The target was the KANL3/Tex30 alpha/beta hydrolase-like domain-containing protein from Actinomycetota.

Target sequence: MREFAKQLQCETEQLVIGGRSMGGRMCTMAASDEIDPLKVLGVACIGYPLHPPKKPDQLRTAHFGNLHNPLLFISGARDEFGTPEELALAWKLLPNQPTVHMIEKGRHELRDADVQVALLVTQWLQNL

Starting nanobody (VHH), numbered sequentially along the chain: EVQLVESGGGLVQAGGSLRLSCVASGIDLSKGASAWYRQPPGNERDWVATIYGGVTIYADSVKGRFTVSRDNAKNTLYLQMNSLEPEDTATYYCWDSYSKIWGQGTLVTVSS

Computed backbone of the complex, before any changes:
Amino acid sequence: MREFAKQLQCETEQLVIGGRSMGGRMCTMAASDEIDPLKVLGVACIGYPLHPPKKPDQLRTAHFGNLHNPLLFISGARDEFGTPEELALAWKLLPNQPTVHMIEKGRHELRDADVQVALLVTQWLQNL
Amino acid sequence: EVQLVESGGGLVQAGGSLRLSCVASGIDLSKGASAWYRQPPGNERDWVATIYGGVTIYADSVKGRFTVSRDNAKNTLYLQMNSLEPEDTATYYCWDSYSKIWGQGTLVTVSS
Repeated sequence: MREFAKQLQCETEQLVIGGRSMGGRMCTMAASDEIDPLKVLGVACIGYPLHPPKKPDQLRTAHFGNLHNPLLFISGARDEFGTPEELALAWKLLPNQPTVHMIEKGRHELRDADVQVALLVTQWLQNL
Repeated sequence: EVQLVESGGGLVQAGGSLRLSCVASGIDLSKGASAWYRQPPGNERDWVATIYGGVTIYADSVKGRFTVSRDNAKNTLYLQMNSLEPEDTATYYCWDSYSKIWGQGTLVTVSS
């Protein structure tokens, strides 16, 4: 994944990367790597898995201090991987303020929110 | 002793306004994120709004009508609720992320 992505962007920094759950988290880790960060326009995280369910002290934020890219977080307010309050605390660890959206009734899977998520991502992309 | 006490609930007609307060004792609200949640009768507790470090975020159902604020000098969290609708009827709870405690709640009833 990382080596392939490096080949694709060697001529441009026009890429936005992201994903759902662990996929989005891995994109944030690639963009913030201390030795060889992947240079991208931004990173989008859908349902960022801040901690394992029922283990809120096991935060997945160690890399946030080096994550300088424009960021989008879209998460469910009922997500067992991170509440709105837990995410708000975690976002303060970022060097730049992210764009954030909380889906009021959404859980981790964000069932029935595909259209809403797509619209929010599209809107964010247009304002980069 | 650590305690959160909500007040300001009551009966109001649709279209009306209420302001809820949550006074904290034994903790400093400024050390964490503060939130309002609400529990409609017979339903689970739903997130309403969060404030931390000057940043506010709102549930879509209340955006534009409700405003969360915090007065750190008074150690008090507020929720200004305007243009109230019958669907806003619920017990409203204060939550503090640093102490991880809930208040006992204040009932808001919105009549048509």

All structures and binding outcomes described here were predicted by computation rather than measured.

## Trial 1: Y52W

The Y52W variant was predicted to bind less avidly than the starting design. The substitution enlarged an aromatic side chain in CDR2 and removed its hydroxyl. Neither design could be placed reliably on the target, so contacts offered no explanation. The starting sequence remained the working design.

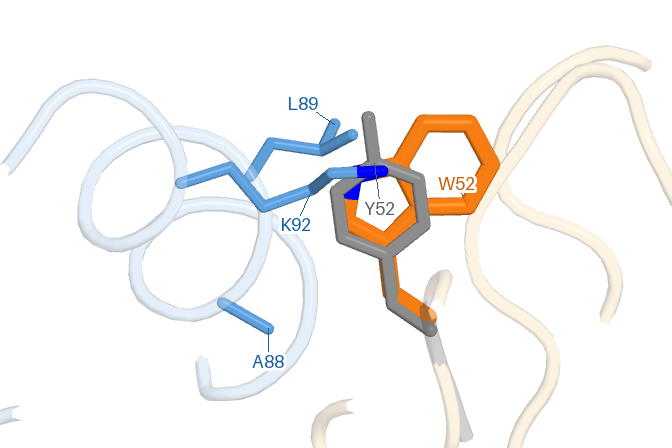
Y52W near target A88, L89 and K92, with the old side chain gray, the new one orange and target residues blue. In every panel, a dashed line is a polar contact in that particular model; the text goes by what most predictions agree on, which may be fewer bonds.

## Trial 2: A33R

A33R gave a predicted affinity loss and was dropped. A methyl group in CDR1 became a long, positively charged side chain. Crowding was possible, but the binding geometry was uncertain both before and after.

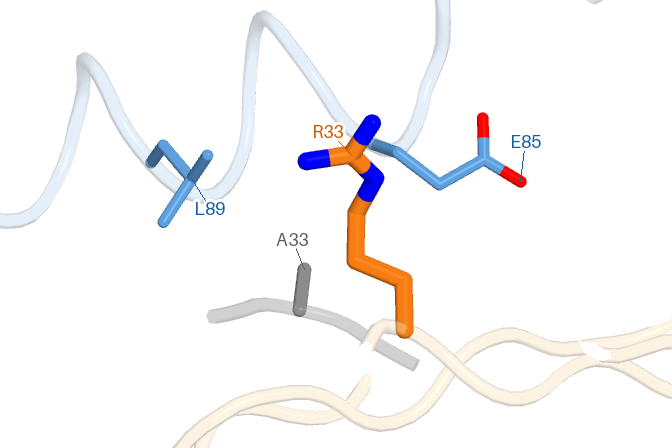
A33R with target E85 and L89.

## Trial 3: I57F

I57F was expected to leave the binder less able to bind. It exchanged a branched aliphatic residue in CDR2 for an aromatic ring, and no dependable complex emerged to show why this hurt. Isoleucine stayed.

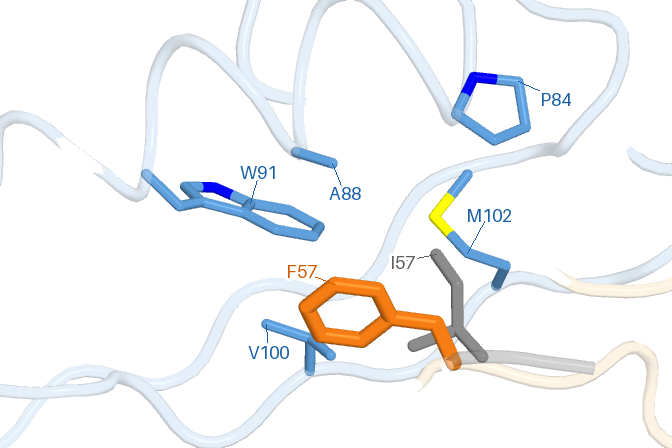
I57F with target P84, A88, W91, V100 and M102.

## Trial 4: A35N

A35N seemed to hurt predicted binding and was discarded. The new amide in CDR1 would need hydrogen-bond partners if buried, but the model was too uncertain to show whether the target supplied any.

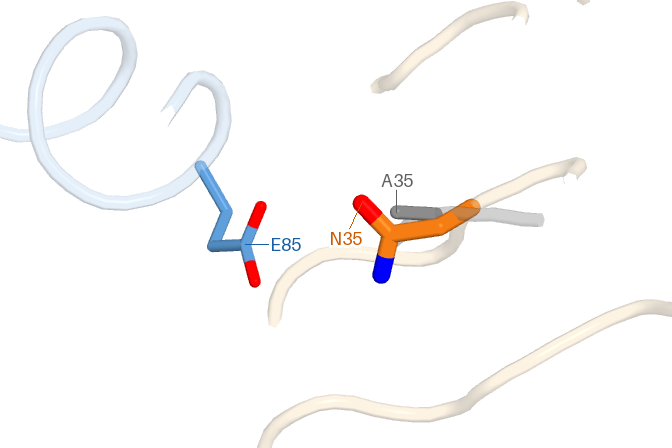
A35N with target E85.

## Trial 5: Y52R

Applied to the working design, Y52R disfavored modelled binding. The binder's placement remained unresolved. Both a larger ring and a flexible cation had now fared worse than tyrosine at this CDR2 position, and Y52 was retained.

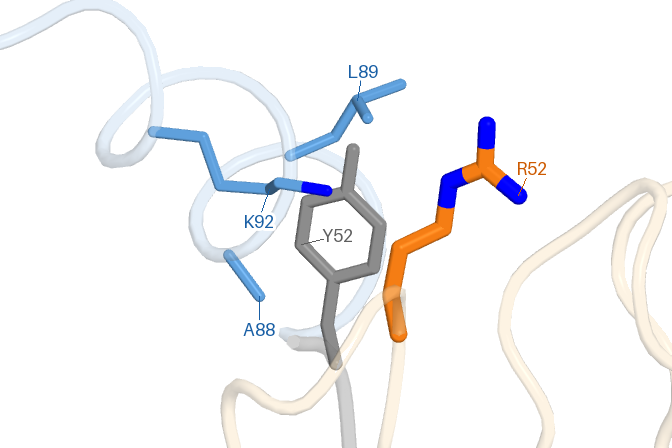
Y52R with target A88, L89 and K92.

## Trial 6: W95D

For W95D, computed affinity went down. Replacing a broad indole in CDR3 with a short carboxylate may have removed useful packing surface, although neither model was trustworthy enough to confirm this. Tryptophan was kept.

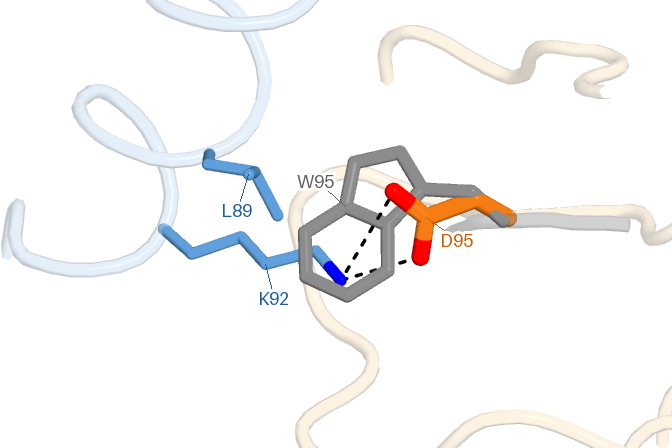
W95D with target L89 and K92, the old binder laid onto the new pose.

## Trial 7: A35Y

The A35Y variant was predicted to bind less avidly than the working design and was set aside. Like asparagine, tyrosine added bulk at this CDR1 position without producing a settled binding mode, leaving the cause unclear.

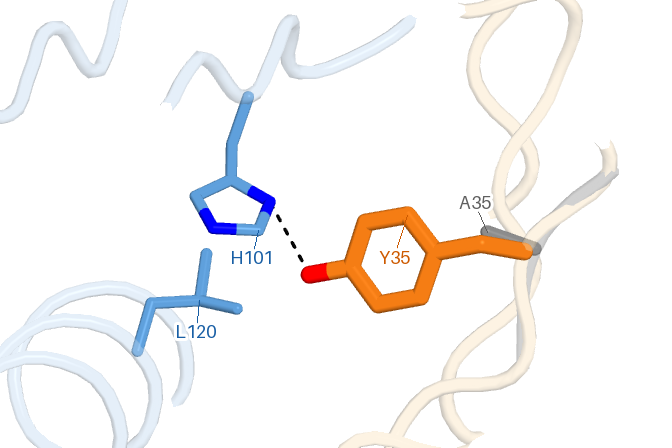
A35Y with target H101 and L120, the old binder laid onto the new pose.

## Trial 8: S34L

S34L gave a predicted affinity gain and entered the working design. The binder could now be placed on the target, yet L34 in CDR1 made no consistent contact with it. The benefit was therefore probably indirect: leucine may have improved packing within the nanobody and steadied the neighboring binding surface.

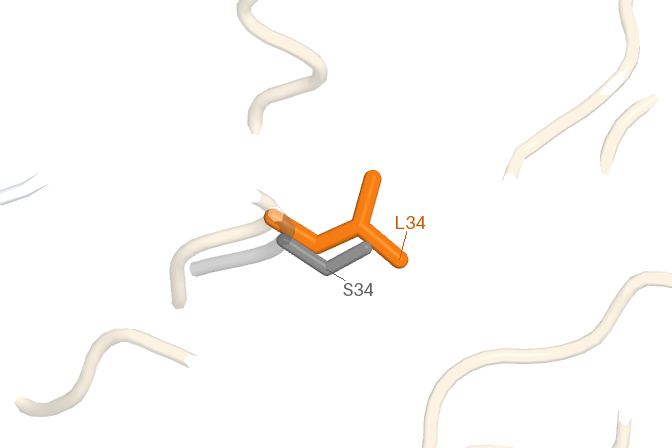
S34L, with no target residue close enough to be drawn.

## Trial 9: G54D

G54D was expected to leave the binder better able to bind, and it was carried forward. Glycine at this CDR2 position had no lasting target contact, whereas aspartate formed a salt bridge with target K92. The gain plausibly came from giving that helical lysine an oppositely charged partner at a previously unused position.

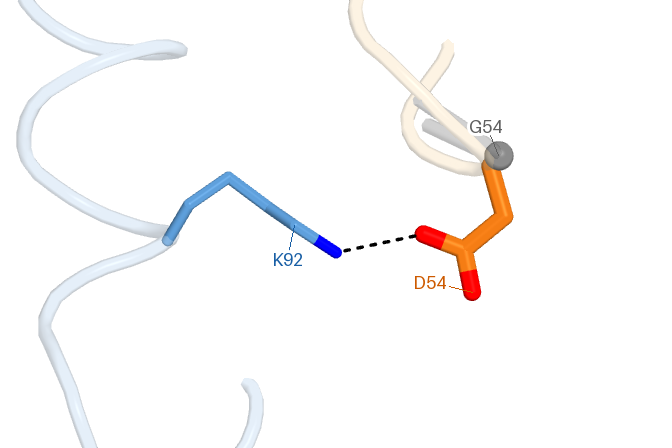
G54D with target K92.

## Trial 10: S97L

S97L seemed to hurt modelled binding and was not kept. In CDR3, serine had only grazed target E85 and L89. Leucine lay against target E85 and E86, while binder A33 lost its packing with E85. Setting a hydrophobic group beside two carboxylates may have been poor compensation for that contact.

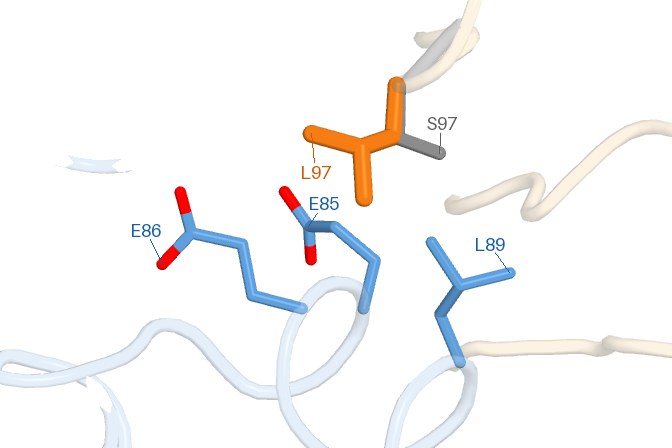
S97L with target E85, E86 and L89.

## Trial 11: A33L

Applied to the working design, A33L strongly disfavored predicted binding. Alanine in CDR1 had nestled against target E85 and L89, but with leucine the complex could no longer be modelled reliably. Together with A33R, this suggested a space that fitted a methyl group and little more. Alanine stayed.

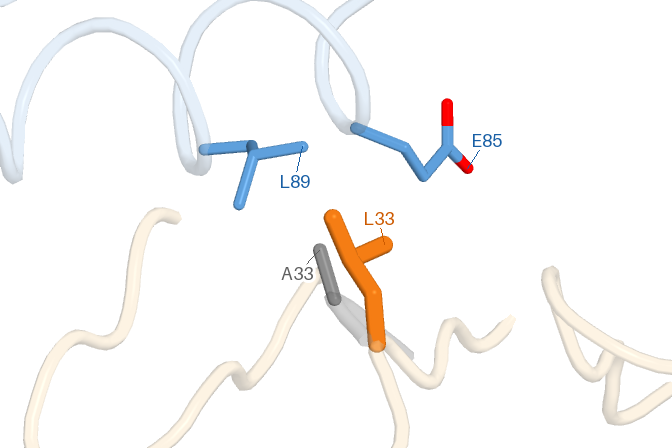
A33L with target E85 and L89.

## Trial 12: V55I

For V55I, computed affinity went up, and the substitution was adopted. Valine in CDR2 had scarcely reached target K92, whereas isoleucine packed against both A88 and K92. Its extra carbon probably gave better coverage of the alanine methyl and the lysine's aliphatic stem. The gain came despite the loss of a salt bridge between binder framework E44 and target R107.

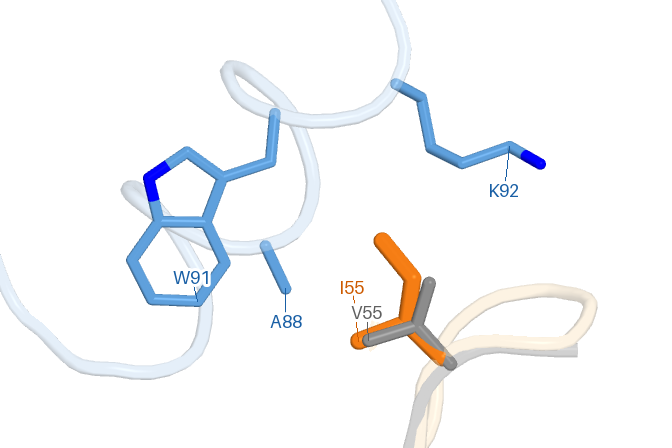
V55I with target A88, W91 and K92.

## Trial 13: A35G/I57L

The A35G/I57L variant was predicted to bind more avidly, and both substitutions joined the working design. In CDR1, glycine only brushed target E85, where alanine had packed. In CDR2, leucine kept isoleucine's contact with target W91 but gave up P84. Elsewhere, binder E44 regained its salt bridge with target R107.

Since local packing decreased, a small shift in how the binder sat may have explained the gain. Neither substitution was tried alone, so neither could be credited separately.

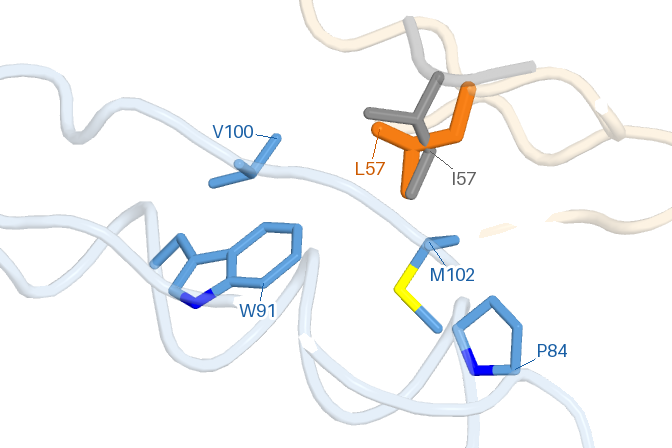
I57L with target P84, W91, V100 and M102.

## Trial 14: A33D

A33D gave a large predicted affinity loss and was rejected. Alanine's snug fit against target E85 and L89 became a marginal touch. The binder also lost T50's packing with target P84, D54's salt bridge to target K92 and W95's packing with target E85. Repulsion between the new carboxylate and E85, added to extra bulk in a tight space, could have unsettled all three CDRs.

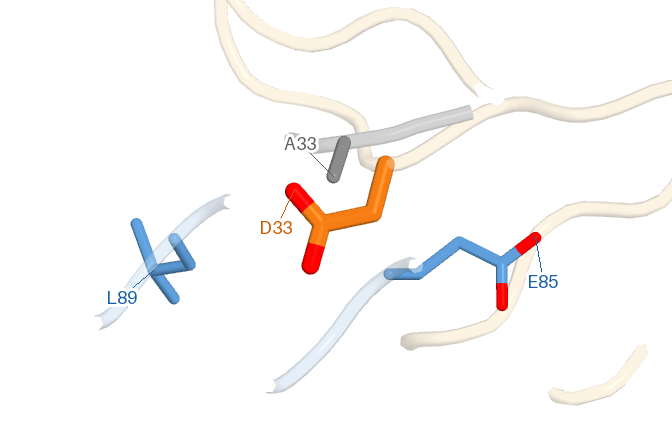
A33D with target E85 and L89.

## Trial 15: G35S

G35S was expected to leave the binder about as able to bind as before, so glycine stayed. Serine packed against target E85 and hydrogen-bonded to it, where glycine had hardly made contact. Binder D60 also gained a hydrogen bond to target H101. However, binder A33 lost its packing with target L89, and binder T50 lost both its packing with target P84 and its hydrogen bond to E85. The gains and losses apparently cancelled.

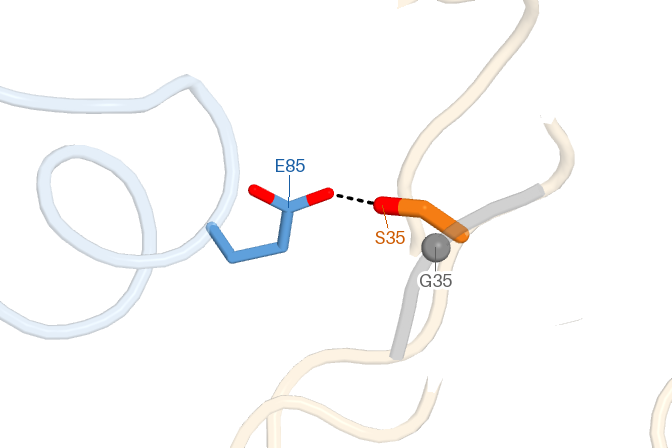
G35S with target E85.

## Trial 16: S97W

S97W seemed to hurt predicted binding severely and was discarded. In place of serine's glancing contacts, tryptophan packed against target E85, E86 and L89 and hydrogen-bonded to E86. Binder Y98 gained packing with target L89 as well.

As with S97L, however, binder A33 lost its packing against target E85. Bulk in CDR3 may have propped CDR1 away from the helix, though the contacts alone did not explain the size of the drop.

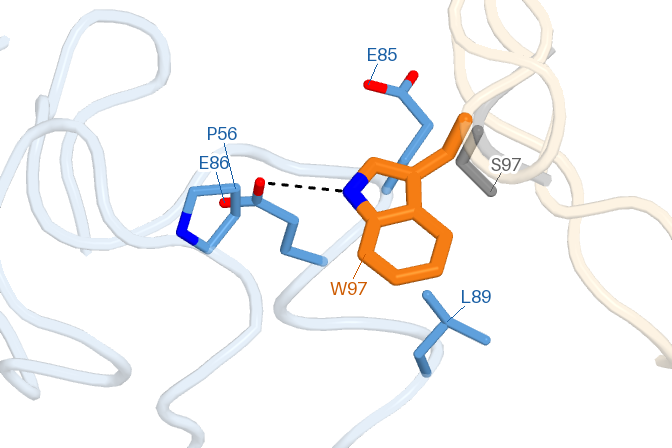
S97W with target P56, E85, E86 and L89.

## Trial 17: G35R/L57E

Applied to the working design, G35R/L57E strongly disfavored computed binding, and neither substitution was kept. No credible placement of the binder remained. Arginine may have been too large for the CDR1 site beside target E85, despite its complementary charge, and glutamate may have spoiled CDR2's hydrophobic contact with target W91. Their effects could not be separated.

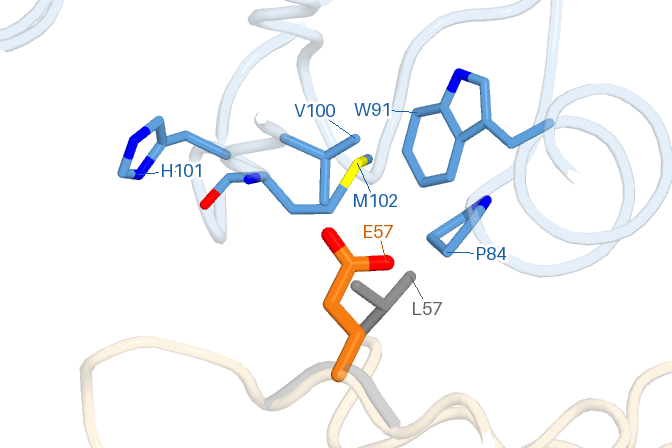
L57E with target P84, W91, V100, H101 and M102, the variant laid onto the earlier design's pose.

## Final design

The best design came from trial 13 and carried S34L/A35G/G54D/V55I/I57L. It was predicted to bind far better than the starting nanobody, and its interface was modelled with confidence.

Final sequence: EVQLVESGGGLVQAGGSLRLSCVASGIDLSKGALGWYRQPPGNERDWVATIYGDITLYADSVKGRFTVSRDNAKNTLYLQMNSLEPEDTATYYCWDSYSKIWGQGTLVTVSS

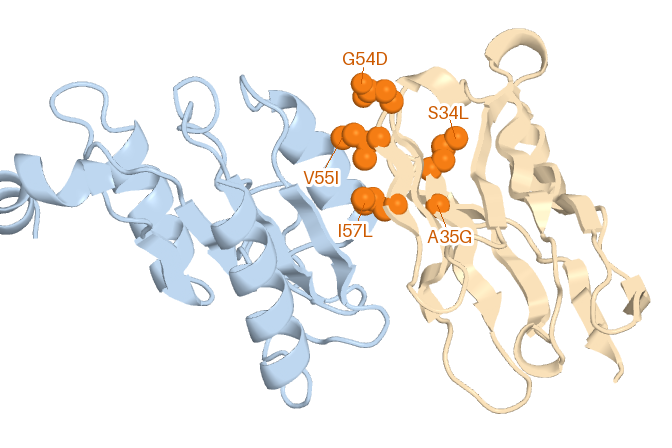
The whole final complex, with the target pale blue, the binder pale orange and side chains that differ from the start as orange spheres.

## What this target wants from a binder

The predictions favored a close fit around the target's helical stretch from P84 to K92. Target E85 was central: binder A33 and W95 packed against it, while the hydroxyl-bearing Y37 and T50 supplied both packing and hydrogen bonds. In CDR2, aromatic Y52 covered target A88, L89 and K92, aliphatic I55 met target A88 and K92, and L57 rested on target W91. An acidic residue at binder position 54 suited target K92. Leucine was favored at binder position 34, probably as internal support.

The framework contributed too. Its acidic E44 paired with target R78 and R107, and D46 with target R78 and K105, while W47 covered target A77, P84 and M102. Binder A59 and S61 engaged target E104, binder D60 hydrogen-bonded to target Q116, and K100 in CDR3 paired with target D57. These positions were never varied, so their preferences were inferred from the final model alone.

The predictions favored small side chains at three binder positions: alanine at 33, glycine or serine at 35, and serine at 97. They argued against bulk at these sites, an acid at 33 facing target E85, and the replacements tried for Y52 and W95. Added contacts brought no predicted benefit when they cost A33 part of its fit against the helix.